# Reading a minibinder interface through its substitutions

Our target is a DUF3606 domain-containing protein from Pseudomonadota.

Target sequence: MSKLKTEEREDLSKSKFALPEERKYPVEDKAHARNAKARAAQQEKAGNLSPADKKKVEAKADKVLDRS

Starting minibinder: SSMPDELLAVLAIILKDQYPEIAEKVVKALKAKLDELKNRPTPPSSKEITQAITDVLKQLKAQGVKGIDVNEIVETAKIALKVIEAERQ

Predicted starting complex, target first:
């Protein structure tokens, strides 16, 4: 298995998260996008995620879910 | 892909992350049960799906599988089902 260059790996790693700077809420496929929405709802209710960040997660997850 | 299949894919991710030592066993048992519901003439309701998940988890606990939080996993499954249902509207 070939190894990606460090810069390419970091870009891919960040792009698969709905909150890339925190590396939270993977959205790399539909199952992860669904999990991200469920988890964001739980974390907002618990007071651990702001409503604005929840909406950001939902928007990015929805883009993955709409890819059909 | 059916609603039970989509739900199982989400639950597999959650179980591997939060319950790594039992995830394979739990996913396998859930898959077997959800496949039974999938093969019915009438599609299962969300209530039937969540009850089936509850029953499997309780059975695994009764069989001695440690570390299962039935209520936490079921509540997570209900939230995941709402997400899947919203896609289908």
């Amino acid at each position: 298995m070939s190894k990606l260059k460090t810069e390419e790996r970091e870009d891919l790693s960040k792009s698969k998260f709905a909150l890339p700077e925190e590396r939270k809420y993977p959205v790399e496929d539909k199952a992860h996008a669904r999990n991200a929405k469920a988890r964001a709802a739980q974390q907002e209710k618990a007071g651990n995620l702001s409503p604005a960040d929840k909406k950001k997660v939902e928007a990015k997850a929805d883009k993955v879910l709409d890819r059909s | 892909s059916s609603m039970p299949d989509e739900l199982l894919a989400v639950l597999a991710i959650i179980l591997k992350d939060q319950y790594p030592e039992i995830a394979e066993k739990v996913v396998k048992a859930l898959k077997a049960k959800l496949d039974e519901l999938k093969n019915r003439p009438t599609p299962p309701s969300s209530k039937e799906i969540t009850q089936a998940i509850t029953d499997v988890l309780k059975q695994l606990k009764a069989q001695g599988v440690k570390g299962i939080d039935v209520n936490e996993i079921v509540e997570t499954a209900k939230i995941a089902l709402k997400v899947i249902e919203a896609e289908r509207q």

Every structure and outcome here reflects how a structure prediction model sees the interface, and none is a laboratory measurement.

## Around the target's R34 and N35

We begin with E6G, in helix 1 of the binder. E6 lies against the target's R34 and forms a salt bridge with it. Predicted binding is weaker, so the starting design remains the parent, our best design so far. The mutant cannot be placed reliably on the target, but glycine offers no charge to pair with arginine and also tends to loosen a helix.

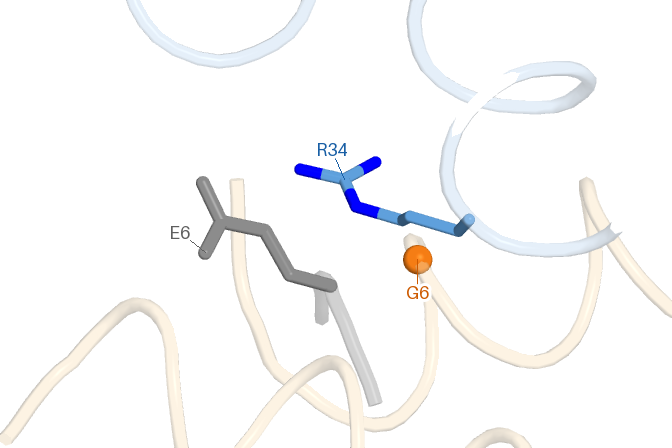
E6G beside the target's R34, with the old side chain in gray, the new one in orange and the target in blue. The close-ups each come from a single predicted structure, whose polar contacts are dashed; the description keeps to bonds found in a majority of the models.

Next comes I13N/E87Q. The binder's I13 rests on the target's A31 and H32, while E87, over in helix 4, makes a salt bridge to R34 and leans on both R34 and L65. The pair is predicted to diminish binding. We have no trustworthy structure for it, and the cause could be the loss of hydrophobic surface, the loss of charge, or both.

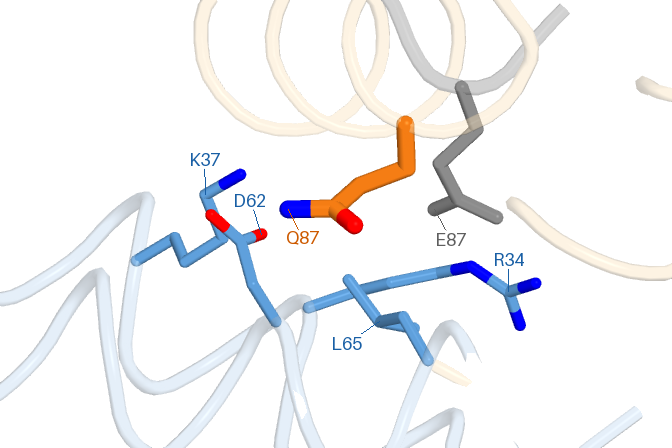
E87Q laid onto the parent's pose, with the target's R34, K37, D62 and L65.

Now take I14E/E87R. I14 sits against the target's N35, and E87 is the partner of R34 we have just met. Predicted affinity decreases sharply, and the binder's position is uncertain. Arginine at 87 would probably repel R34, although the new charge at 14 may share the blame.

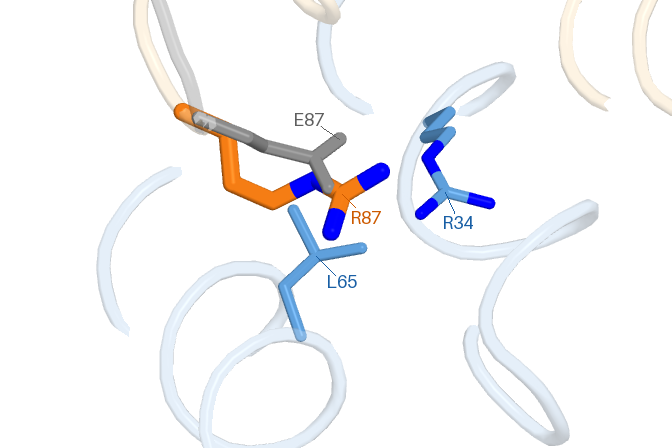
E87R laid onto the parent's pose, near the target's R34 and L65.

A9I/V10W changes neighbours in helix 1. A9 only grazes the target's A31, whereas V10 nestles against R34 and N35. Here predicted binding is weaker. With no dependable pose to inspect, we can only infer that the larger side chains may not fit so close to the target's helix.

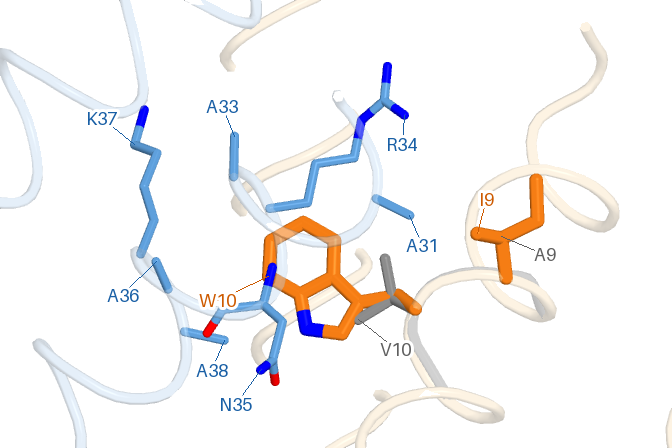
A9I/V10W laid onto the parent's pose, with target residues including A31, R34, N35 and A38.

## The target's R39 and Q42

Consider I14Y, which replaces the isoleucine lying against the target's N35. Predicted affinity increases greatly, and this mutant becomes the parent. Y14 rests on the target's R39, and the binder's I13 picks up contact with N35. An aromatic ring is a good partner for the long chain and flat, charged tip of arginine, so tyrosine probably helps by reaching a surface that isoleucine leaves unused.

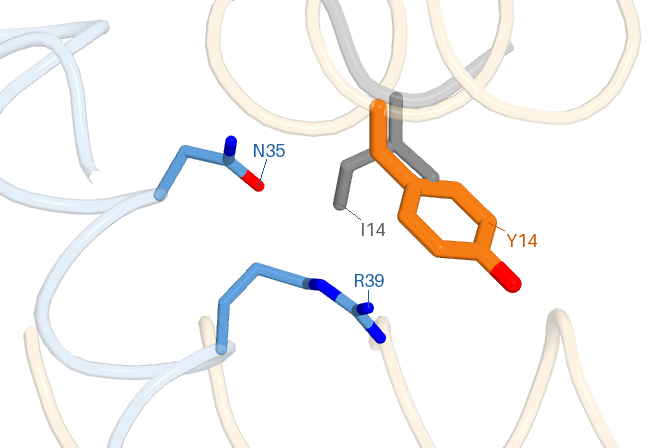
I14Y with the target's N35 and R39.

On that background we try T76Q/I84W, both in helix 4. T76 hydrogen bonds to the target's Q42, and I84 lies against R34. The pair is predicted to boost binding, and both substitutions pass into the new parent. Q76 runs alongside the target's R39, hydrogen bonding to it and to the backbone of A38, while W84 makes no lasting contact. Elsewhere, the binder's E75 gains a salt bridge to K45, and its V83 settles against A38. The longer reach of glutamine is a plausible explanation, though this mutant cannot separate the substitutions.

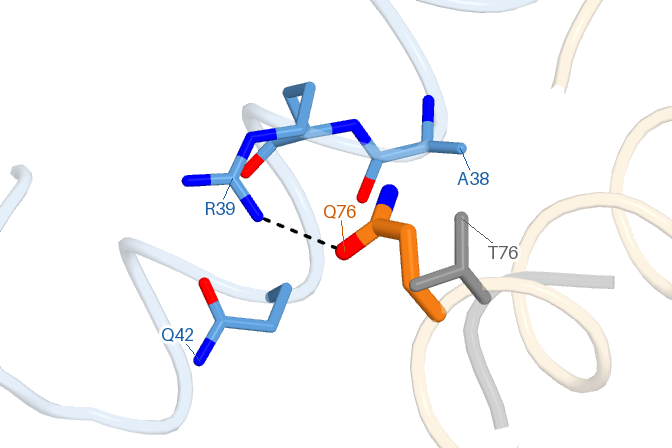
T76Q with the target's A38, R39 and Q42.

## The acidic side chains facing R34

What does E87R do by itself? In the parent, E87 still pairs with the target's R34 and touches L65. Predicted binding is much weaker. The binder adopts a different pose, in which R87 lies near other positive charges, the target's K24 and R39. Turning an attraction to R34 into a repulsion seems enough to upset the original arrangement.

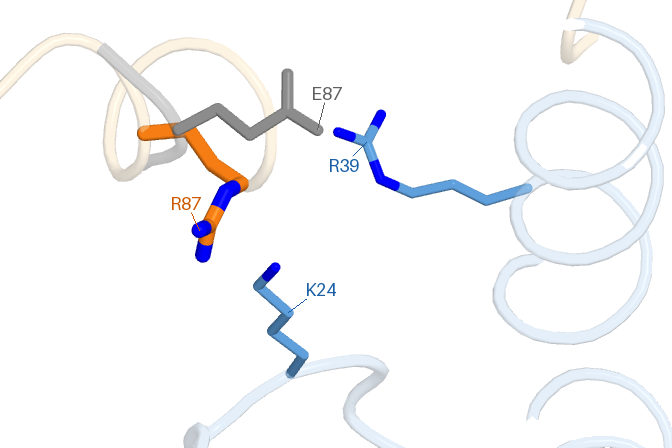
E87R with the target's K24 and R39, the parent laid onto the new pose.

In E6D/W84I, we shorten the acid at 6 and return isoleucine to 84. At this stage E6 only brushes the target's R34, and W84 has no stable partner. Predicted affinity increases, and we carry both substitutions forward. D6 forms a salt bridge with R34, and I84 touches that arginine lightly. E87 keeps its own salt bridge but no longer packs against R34. The shorter acid may present its charge better, and removing an idle tryptophan may also help.

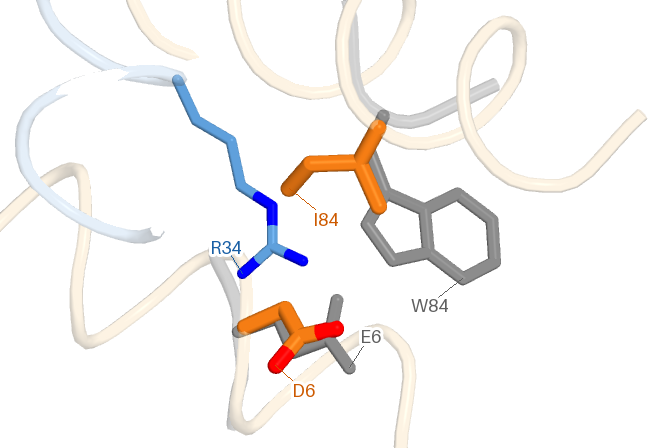
E6D/W84I around the target's R34.

## Helix 4 opposite the target's A38

Our next mutant is V74I/Q76V. V74 has no consistent contact with the target, while Q76 holds the hydrogen bonds to R39 and the A38 backbone. This combination is predicted to diminish binding. I74 likewise finds no partner, and V76 merely skims A38 and Q42. Neighbouring contacts shift, with the binder's I79 trading Q42 for A41 and V83 leaving A38. Since a valine side chain cannot hydrogen bond, position 76 is the likelier cause.

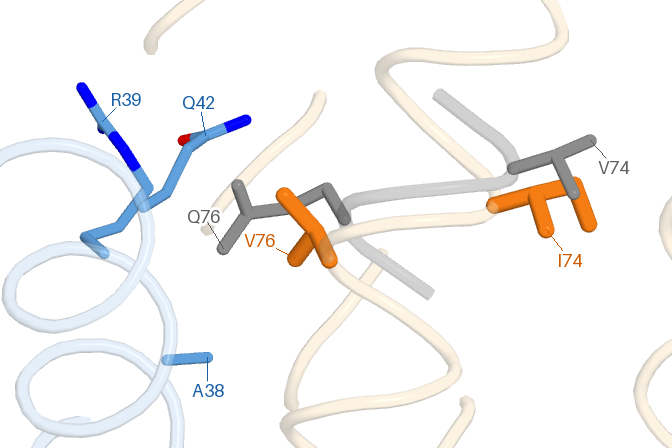
V74I/Q76V with the target's A38, R39 and Q42.

Q76V alone removes the same glutamine from A38 and R39, leaving position 74 as it is. Predicted affinity again decreases. V76 makes only glancing contact with A38, R39 and Q42. The binder's I79 gains the target's A41, and I84 and E87 close in on R34, but this packing apparently cannot replace the glutamine's hydrogen bonds.

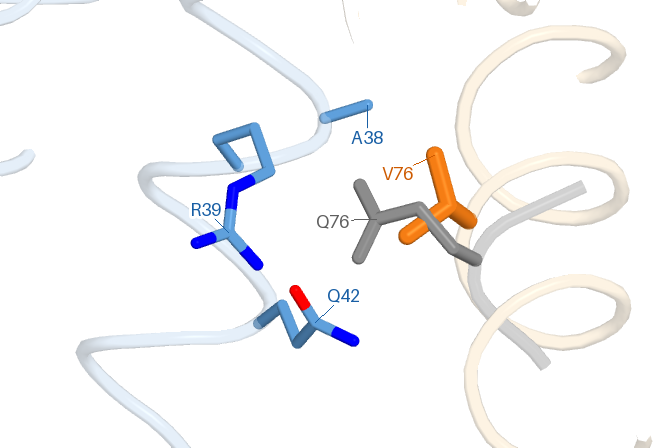
Q76V alone, beside the target's A38, R39 and Q42.

## Along the target's helix, from A31 to Q42

I13W/I84Q alters both contacting helices of the binder. I13 now covers the target's A31, H32 and N35, and I84 just reaches R34. Predicted binding is far weaker. The binder docks differently, with W13 on A38, A41, Q42 and K45, and Q84 grazing R39. Tryptophan may be too large for the isoleucine's site, although a role for Q84 cannot be excluded. Notice that a side chain can find extensive contacts in a design that fares poorly overall.

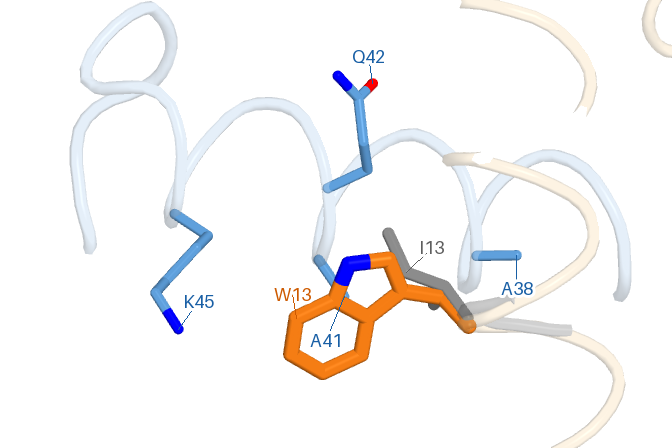
I13W with the target's A38, A41, Q42 and K45, the parent laid onto the new pose.

With E87D, we shorten the acid that pairs with the target's R34 and rests on L65. Predicted binding is essentially unchanged, and the parent keeps E87. D87 preserves both interactions, and the binder's I84 settles onto R34. Set beside E87R, this suggests that charge matters more here than exact length.

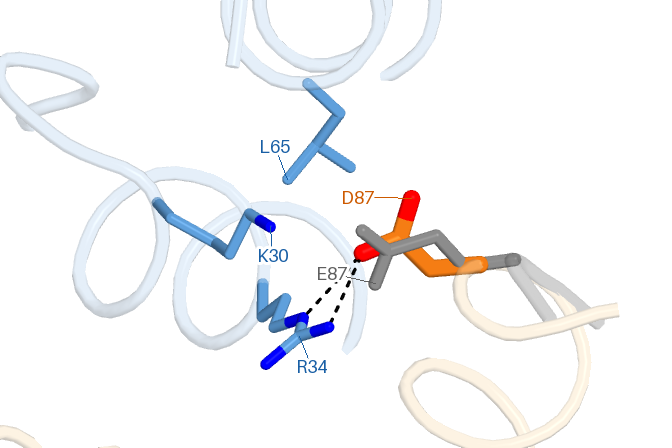
E87D with the target's K30, R34 and L65.

Then we have M3I/Q76V. M3, in helix 1, makes no sustained contact with the target, and Q76 is hydrogen bonded to A38 and R39. Predicted affinity decreases. I3 does not engage the target either, and V76 only brushes A38 and Q42. The surrounding contacts shift as they do for Q76V alone, so the missing glutamine probably accounts for the result.

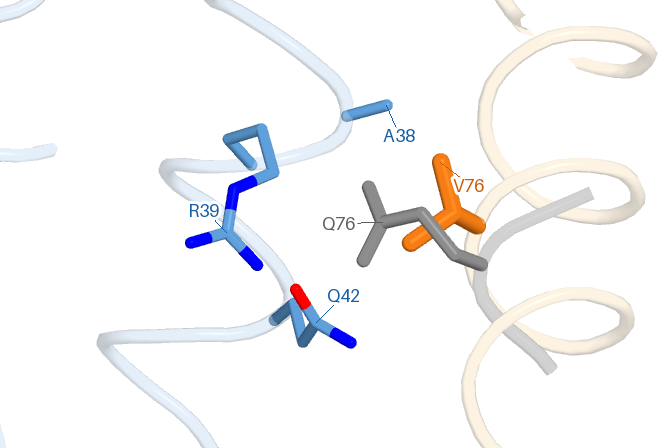
Q76V in the M3I/Q76V mutant, with the target's A38, R39 and Q42.

A9V/V10E returns us to the alanine at the edge of the target's A31 and the valine against R34 and N35. These substitutions are predicted to diminish binding. Both new residues keep the same neighbours, but other contacts suffer: D6 loses its salt bridge to R34, Q76 its bond to the A38 backbone, and E87 its contact with L65. An acid near R34 might sound attractive, yet E10 may compete with D6 or be costly to bury. We cannot separate its effect from that of V9.

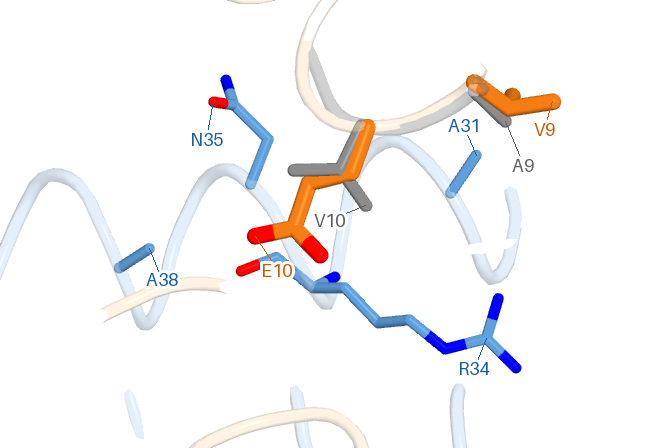
A9V/V10E with the target's A31, R34, N35 and A38.

## Facing the target's N35, A38 and R39

Now look at A80P. A80 sits in helix 4 of the binder, in faint contact with the target's A38. Predicted affinity decreases steeply. The binder takes up another pose, with P80 against N35. Proline lacks the backbone NH that a helix needs for hydrogen bonding, so it probably distorts the segment carrying Q76, V83 and E87.

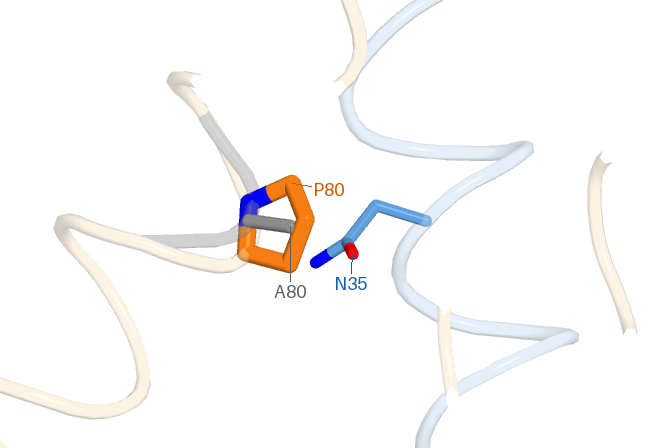
A80P with the target's N35, the parent laid onto the new pose.

A80L puts leucine in place of that same alanine beside the target's A38. Predicted binding is much weaker here too. L80 does press against A38, and V10 and E87 gain packing on A31 and R34 respectively, but the salt bridge from D6 to R34 disappears. Leucine is comfortable in helices, so size is the likelier problem. The light contact of alanine may mark a spot where the proteins leave room for little else.

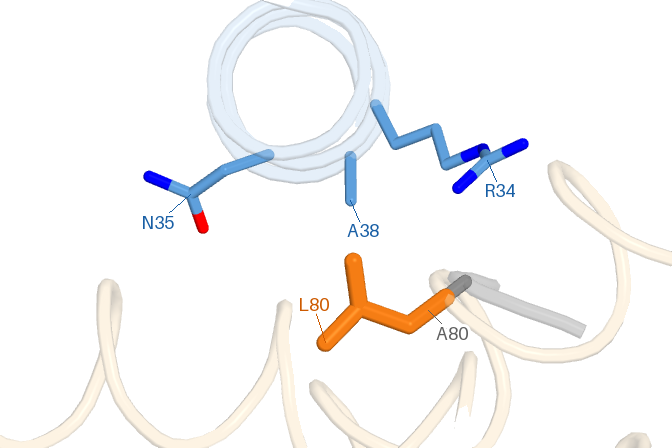
A80L with the target's R34, N35 and A38.

In V10F/Y14F, phenylalanine replaces both the valine on the target's R34 and N35 and the tyrosine on R39. The pair is predicted to diminish binding greatly. F10 contacts R34, N35 and A38, with a backbone hydrogen bond to N35, but F14 leaves R39 and only skims N35. Meanwhile Q76 loses its hydrogen bonds to A38 and R39, and I79 comes away from Q42. Bulk at 10 may displace helix 4, or the tyrosine hydroxyl may help hold its ring by R39, and this mutant cannot tell us which.

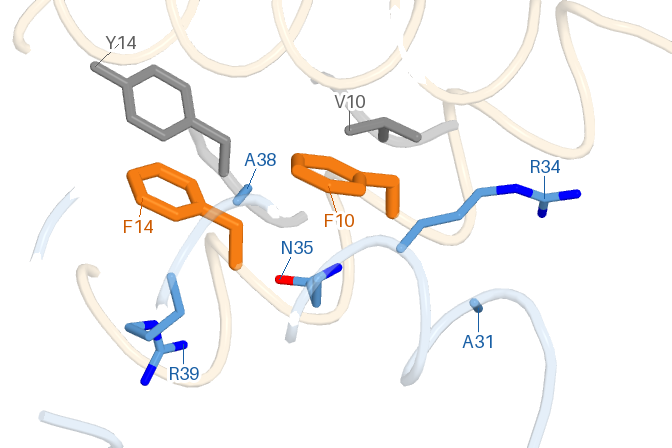
V10F/Y14F with the target's A31, R34, N35, A38 and R39.

## The interface as a whole

The best design in the series is E6D/I14Y/T76Q, with position 84 back at its original isoleucine. Its predicted binding is far stronger than that of the starting design, and its interface is modelled with confidence.

Final sequence: SSMPDDLLAVLAIYLKDQYPEIAEKVVKALKAKLDELKNRPTPPSSKEITQAITDVLKQLKAQGVKGIDVNEIVEQAKIALKVIEAERQ

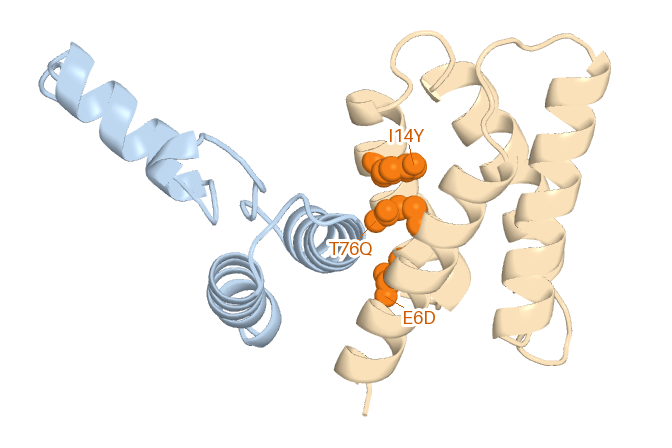
The final complex, with the target in pale blue, the binder in pale orange and the side chains that differ from the start as orange spheres.

So what does this target want? The predictions favor a binder that attends to its arginines, R34 and R39. Facing R34, they favor acids: aspartate at binder position 6, and either glutamate or aspartate at 87. Facing R39, they favor tyrosine at 14 for packing and glutamine at 76, whose amide also reaches the backbone of A38. Around these, the binder's medium-sized hydrophobic residues V10, I13, I79 and V83 cover the target's helix from A31 to Q42, and position 80 does best as a small alanine.

The clearest things to avoid, according to the predictions, are a positive charge at 87, proline or bulk at 80, glycine at 6 and valine at 76. Large aromatics or an acid at 10, asparagine or tryptophan at 13, and glutamate or phenylalanine at 14 also look unfavorable, although we see each of those only alongside another substitution.